# Tuning an antibody against ribosomal protein bS16

The surface this antibody covers on small ribosomal subunit protein bS16 of Rickettsia felis spans strands, a loop and part of a helix, mixing hydrophobic side chains with charged ones.

Target sequence: MAVKIRLARGGAKKRPFYRVVVANATAPRDGDFLEKVGTYNPMLASDNSERVVLKKDRIEYWLGTGAKPTERVAKFIEQAGVTLPEKVKKEMEVKAKNRKVRPSKKEAKEA

Starting antibody variable domains: VH: QVQLVQSGAEVKKPGSSVKVSCKASGGTLDDSFMHWVRQAPGQGLEWIGRIYWGVLFPNYNQKFKGRATITADKSTSTAYMELSSLRSEDTAVYYCARTIDTSTPYLAYWGQGTLVTVSS VL: QIQLTQSPSSLSASVGDRVTITCSASSSEGYMYWYQQKPGKAPKAWIYYTSNLASGVPSRFSGSGSGTDYTLTISSLQPEDFATYYCQQKYDTTWTFGGGTKVEIK

Binder residues carry H: for the heavy chain or L: for the light, and unprefixed residues are the target's. Numbering is sequential along each chain. All structures and outcomes here are computed predictions, not measurements.

## Step 1: L:Asp92→Tyr

In CDR-L3, L:Asp92 forms salt bridges with Arg19 and Lys36 and rests against Phe33. Is binding lower or higher with tyrosine here?

Prediction: Much lower, so the starting design remains the current lead. The variant cannot be placed reliably, probably because a neutral ring cannot replace a carboxylate between two positive charges.

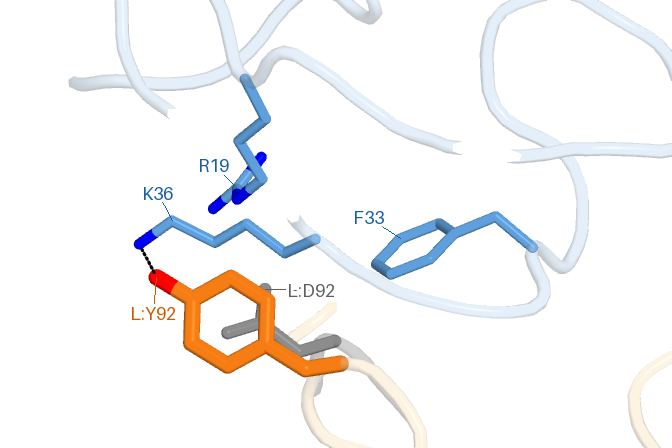
L:Asp92→Tyr, with the old side chain gray, the new one orange, and target residues Arg19, Phe33 and Lys36 blue. In every panel, a dashed line is a polar contact in that particular model; a bond that most other predictions lack is treated as absent in the text.

## Step 2: H:Pro58→Thr + L:Ala54→Met

Neither H:Pro58 in CDR-H2 nor L:Ala54 in CDR-L2 consistently touches the target. How does this variant compare with the current lead?

Prediction: It probably underperforms, and is dropped. The new residues also make no lasting contact. H:Val55 gains Met1, but H:Phe33 leaves Asp32 and L:Asp92 loses its bridge to Arg19. Removing proline may loosen the loop, though either mutation could be responsible.

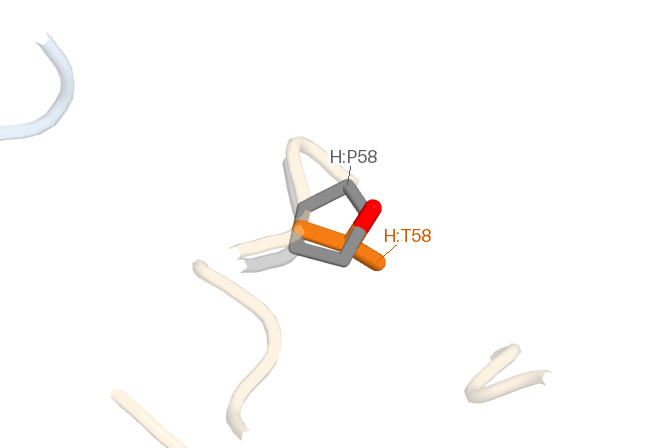
H:Pro58→Thr, with no target residue near enough to draw.

## Step 3: H:Arg50→His + H:Tyr52→Trp

In CDR-H2, H:Arg50 pairs with Asp32 and hydrogen-bonds to the Phe33 backbone. H:Tyr52 hydrogen-bonds to Asn24 and lies against it and Leu34. Is the variant likely to gain or lose affinity?

Prediction: Likely to lose a great deal, so both mutations are discarded. No dependable pose emerges. Histidine, shorter and mostly neutral, probably forfeits the salt bridge, and tryptophan may crowd its neighbours.

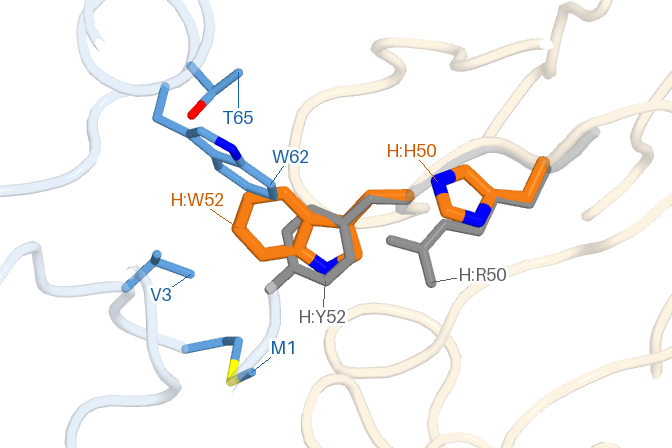
H:Arg50→His + H:Tyr52→Trp near Met1, Val3, Trp62 and Thr65, with the earlier binder overlaid on the new pose.

## Step 4: H:Phe33→Trp + H:Phe57→His

H:Phe33 in CDR-H1 touches Asp32 and Leu34, while H:Phe57 in CDR-H2 touches Leu34, Glu35 and Trp62. If your budget covers only improvements, does this pair qualify?

Prediction: It qualifies; modelled binding rises sharply, and this becomes the current lead. H:Trp33 sits against Phe33 and Leu34. H:His57 keeps Leu34 and Trp62 and adds a hydrogen bond to the Leu34 backbone. Elsewhere, H:Asp31 bonds to Thr26 and H:Thr102 reaches Ala27. A broader ring and an extra bond could each help, but this step cannot separate them.

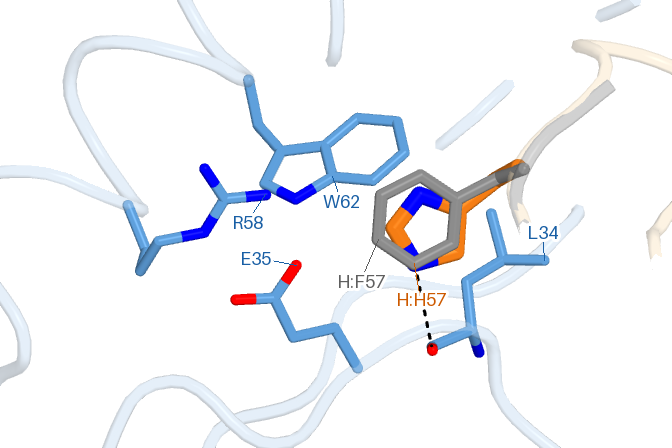
H:Phe57→His beside Leu34, Glu35, Arg58 and Trp62.

## Step 5: H:Asn59→Leu + L:Asp92→Ile

H:Asn59 in CDR-H2 hydrogen-bonds to the Leu34 backbone, and L:Asp92 bridges Arg19 and Lys36. A colleague expects poorer binding from this variant. Do you agree?

Prediction: Yes, computed binding is far poorer, and the current lead stands. The pose is uncertain, plausibly because hydrocarbon side chains can supply neither polar interaction.

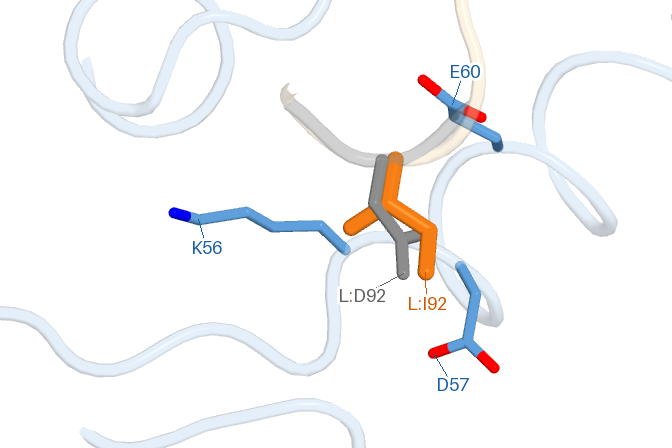
L:Asp92→Ile near Lys56, Asp57 and Glu60, with the earlier binder overlaid on the new pose.

## Step 6: H:Thr104→Arg + L:Tyr31→Lys + L:Thr50→Asn

These positions, in CDR-H3, CDR-L1 and CDR-L2 respectively, have no persistent target contacts. Is binding lower or higher after the mutations?

Prediction: Slightly higher, and all three join the current lead. None engages the target steadily, although L:Lys90 regains a contact with Asp32 lost in step 4. The contacts offer no clear explanation.

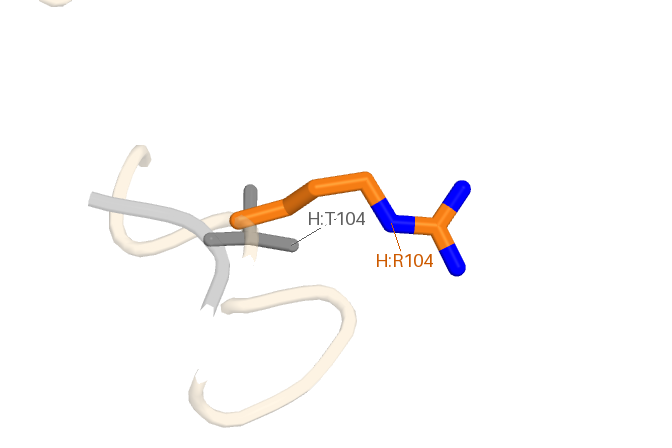
H:Thr104→Arg, with no target residue near enough to draw.

## Step 7: H:Trp33→Arg + L:Thr93→Tyr

H:Trp33 now rests on Leu34, and L:Thr93 in CDR-L3 on Phe33. How does this variant fare against the current lead?

Prediction: It probably underperforms badly, and is set aside. No trustworthy pose is found. Arginine may suit the hydrophobic Leu34 poorly, and tyrosine may be too large for threonine's space.

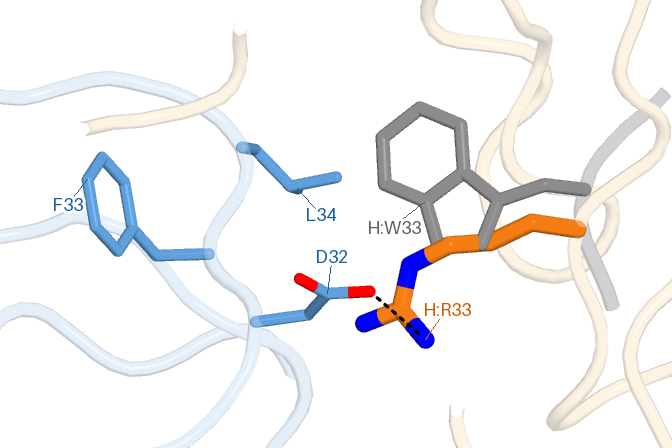
H:Trp33→Arg beside Asp32, Phe33 and Leu34.

## Step 8: H:Trp33→Phe + H:Thr102→Asp

H:Trp33 covers Leu34, while H:Thr102 in CDR-H3 touches Ala27. Is this pair likely to gain or lose affinity?

Prediction: Likely neither, so the current lead stays. H:Phe33 contacts Asp32 and Leu34. H:Asp102 keeps Ala27, hydrogen-bonds to Asn24 and bonds backbone to backbone with Asp32. However, H:Asp31 loses its bonds to Asn24 and Thr26, so gains and losses may cancel.

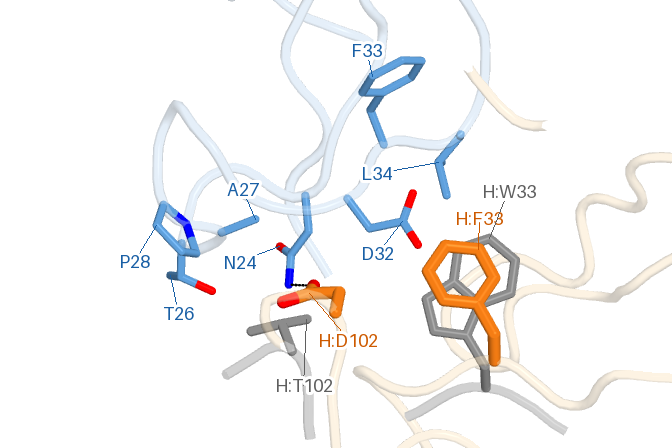
H:Trp33→Phe + H:Thr102→Asp amid Asn24, Thr26, Ala27, Asp32 and Leu34.

## Step 9: H:His57→Leu + L:Lys90→Tyr

H:His57 bonds to the Leu34 backbone and touches Leu34 and Trp62. L:Lys90 in CDR-L3 lies against Asp32. Does this variant earn a place in a budget reserved for improvements?

Prediction: It doesn't; modelled binding falls steeply, with no reliable pose. Losing the ring beside Trp62 or the positive charge near Asp32 could be responsible.

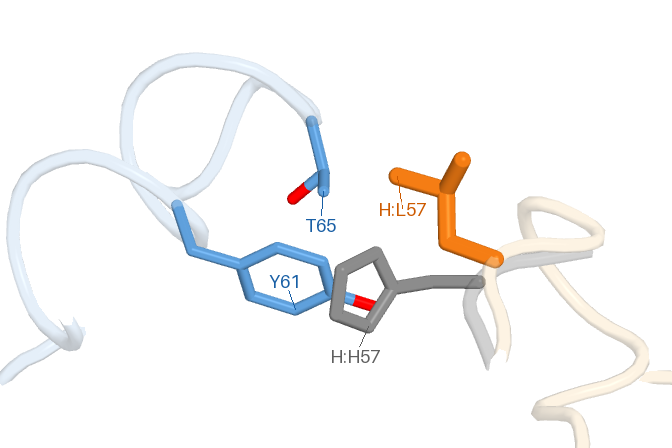
H:His57→Leu near Tyr61 and Thr65, with the earlier binder overlaid on the new pose.

## Step 10: H:His57→Phe + H:Thr102→Val

H:His57 engages Leu34 and Trp62, and H:Thr102 meets Ala27. Does this variant bind more poorly, as your colleague suspects?

Prediction: No, expected binding is comparable, and the current lead is kept. H:Phe57 lacks the backbone bond but touches Leu34, Glu35 and Trp62, while H:Val102 contacts Asn24 and Ala27. H:Asp31 loses its bonds to Asn24 and Thr26. Added packing may offset the missing hydrogen bonds.

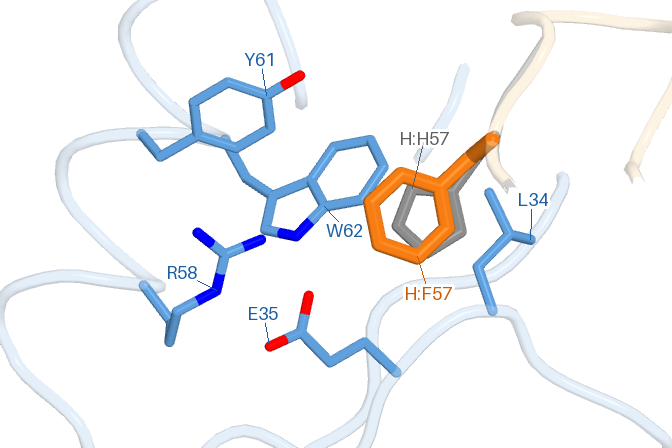
H:His57→Phe beside Leu34, Glu35, Arg58, Tyr61 and Trp62.

## Step 11: H:Trp33→Ile + L:Thr93→Leu

H:Trp33 leans on Leu34, and L:Thr93 on Phe33. Is binding lower or higher with aliphatic replacements?

Prediction: Much lower, and neither is kept. L:Leu93 reaches Phe33 and Leu34, but H:Ile33 loses Leu34 and only grazes Asp32. H:Asp31 and H:Thr102 lose contacts too. Together with step 7, this suggests H:33 needs an aromatic ring, although L:93 changes in both steps.

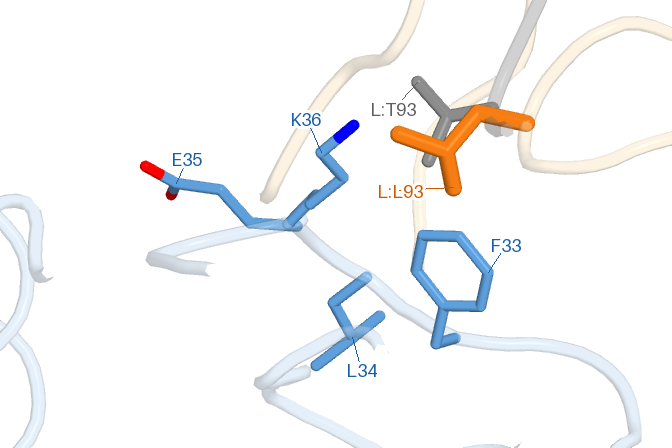
L:Thr93→Leu beside Phe33, Leu34, Glu35 and Lys36.

## Step 12: H:His57→Phe

H:His57, which bonds to the Leu34 backbone and touches Trp62, now changes alone. Is affinity likely to rise or fall?

Prediction: Affinity probably holds, and histidine stays. Phenylalanine still contacts Leu34 and Trp62, while L:Lys90 gains a salt bridge to Asp32. Histidine's hydrogen bond therefore seems dispensable when another ring keeps the packing.

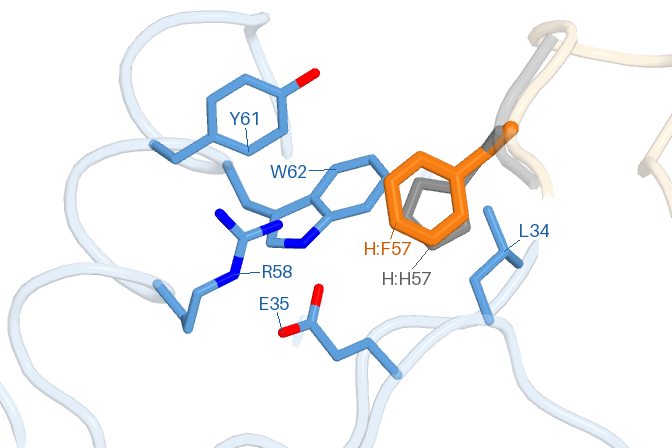
H:His57→Phe with Leu34, Glu35, Arg58, Tyr61 and Trp62.

## Step 13: H:Tyr52→Phe

H:Tyr52 lies against Asn24 and Leu34 and hydrogen-bonds to Asn24. If you can fund only improvements, does removing its hydroxyl qualify?

Prediction: It qualifies; computed binding goes up, and this becomes the current lead. The ring keeps both packing partners, while new hydrogen bonds link H:Trp33 to Asp32 and H:Thr102 to the Thr26 backbone. Without the hydroxyl, neighbouring loops may settle more snugly.

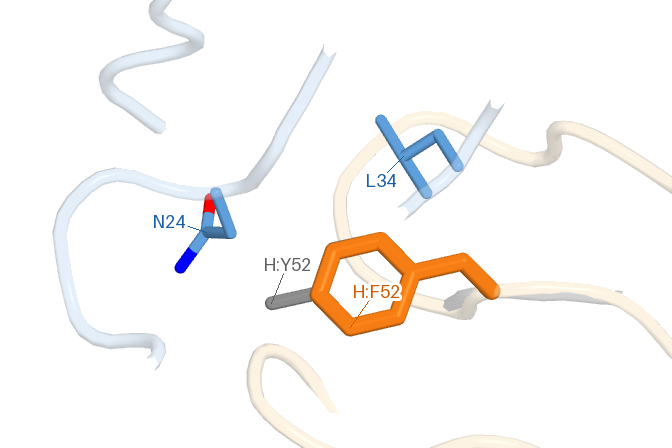
H:Tyr52→Phe beside Asn24 and Leu34.

## Step 14: L:Asp92→Trp

L:Asp92 still pairs with Arg19 and Lys36 and touches Phe33. Would tryptophan bind more poorly, as your colleague thinks?

Prediction: Yes, far more poorly in the model, so aspartate stays. Tryptophan touches all three residues but forms no salt bridge, and new light-chain contacts with Ala111 do not compensate. As with tyrosine and isoleucine, the missing negative charge is the likely cause.

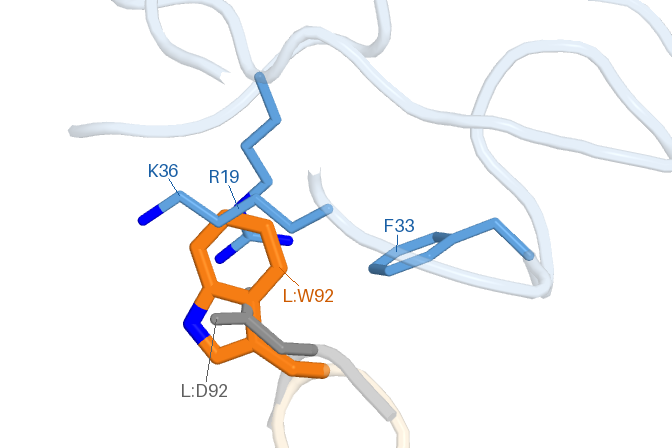
L:Asp92→Trp beside Arg19, Phe33 and Lys36.

## Step 15: H:Asp30→Arg + L:Lys90→Tyr

H:Asp30 in CDR-H1 touches Met1, and L:Lys90 now forms a salt bridge with Asp32. Is binding lower or higher after these mutations?

Prediction: Essentially the same, so neither is adopted. H:Arg30 keeps Met1, and L:Tyr90 touches Asp32 without the bridge. L:Glu29 gains bonds to the Gly11 and Ala12 backbone, perhaps balancing those H:Asp31 loses. Since L:Tyr90 is tolerated here, H:Leu57 looks the likelier problem in step 9.

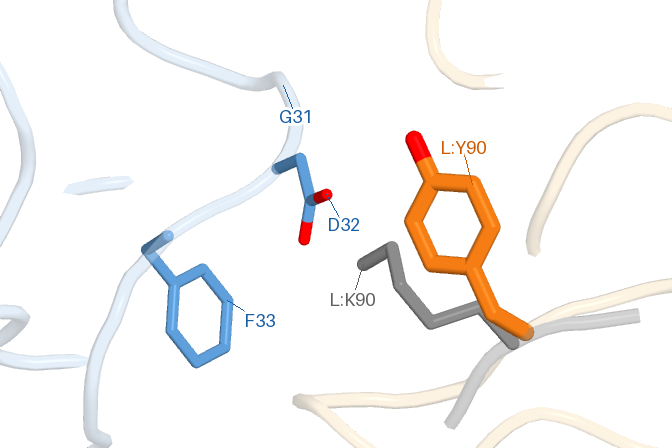
L:Lys90→Tyr beside Gly31, Asp32 and Phe33.

## What the target asks of a binder

The best design comes from step 13 and is predicted to bind far better than the start. It carries H:Phe33→Trp + H:Tyr52→Phe + H:Phe57→His + H:Thr104→Arg + L:Tyr31→Lys + L:Thr50→Asn.

Final sequences: VH: QVQLVQSGAEVKKPGSSVKVSCKASGGTLDDSWMHWVRQAPGQGLEWIGRIFWGVLHPNYNQKFKGRATITADKSTSTAYMELSSLRSEDTAVYYCARTIDTSRPYLAYWGQGTLVTVSS VL: QIQLTQSPSSLSASVGDRVTITCSASSSEGKMYWYQQKPGKAPKAWIYYNSNLASGVPSRFSGSGSGTDYTLTISSLQPEDFATYYCQQKYDTTWTFGGGTKVEIK

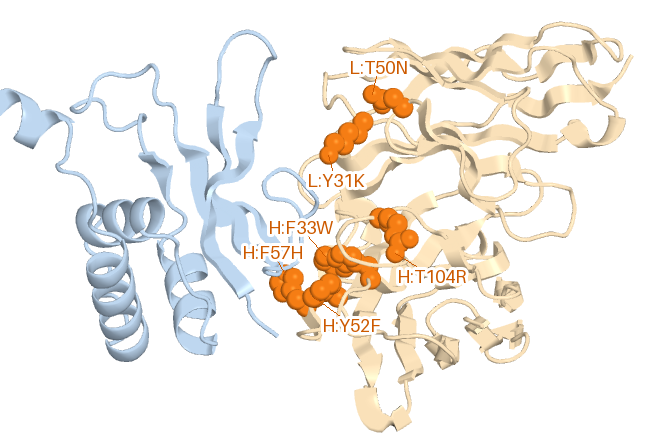
The final complex, with the target pale blue, the binder pale orange and the changed side chains as orange spheres.

The predictions favor aromatic rings around Leu34: tryptophan or perhaps phenylalanine at H:33, phenylalanine over tyrosine at H:52, and histidine or phenylalanine at H:57, beside Trp62.

Around those rings they favor polar anchors, most clearly L:Asp92 between Arg19 and Lys36. H:Arg50 against Asp32, H:Asn59 on the Leu34 backbone and the small L:Thr93 on Phe33 also look worth keeping, though each is changed only in a pair. H:30, H:102 and L:90 appear more forgiving.

The predictions argue against replacing the anchors with hydrophobic bulk, or the rings with aliphatic side chains or arginine.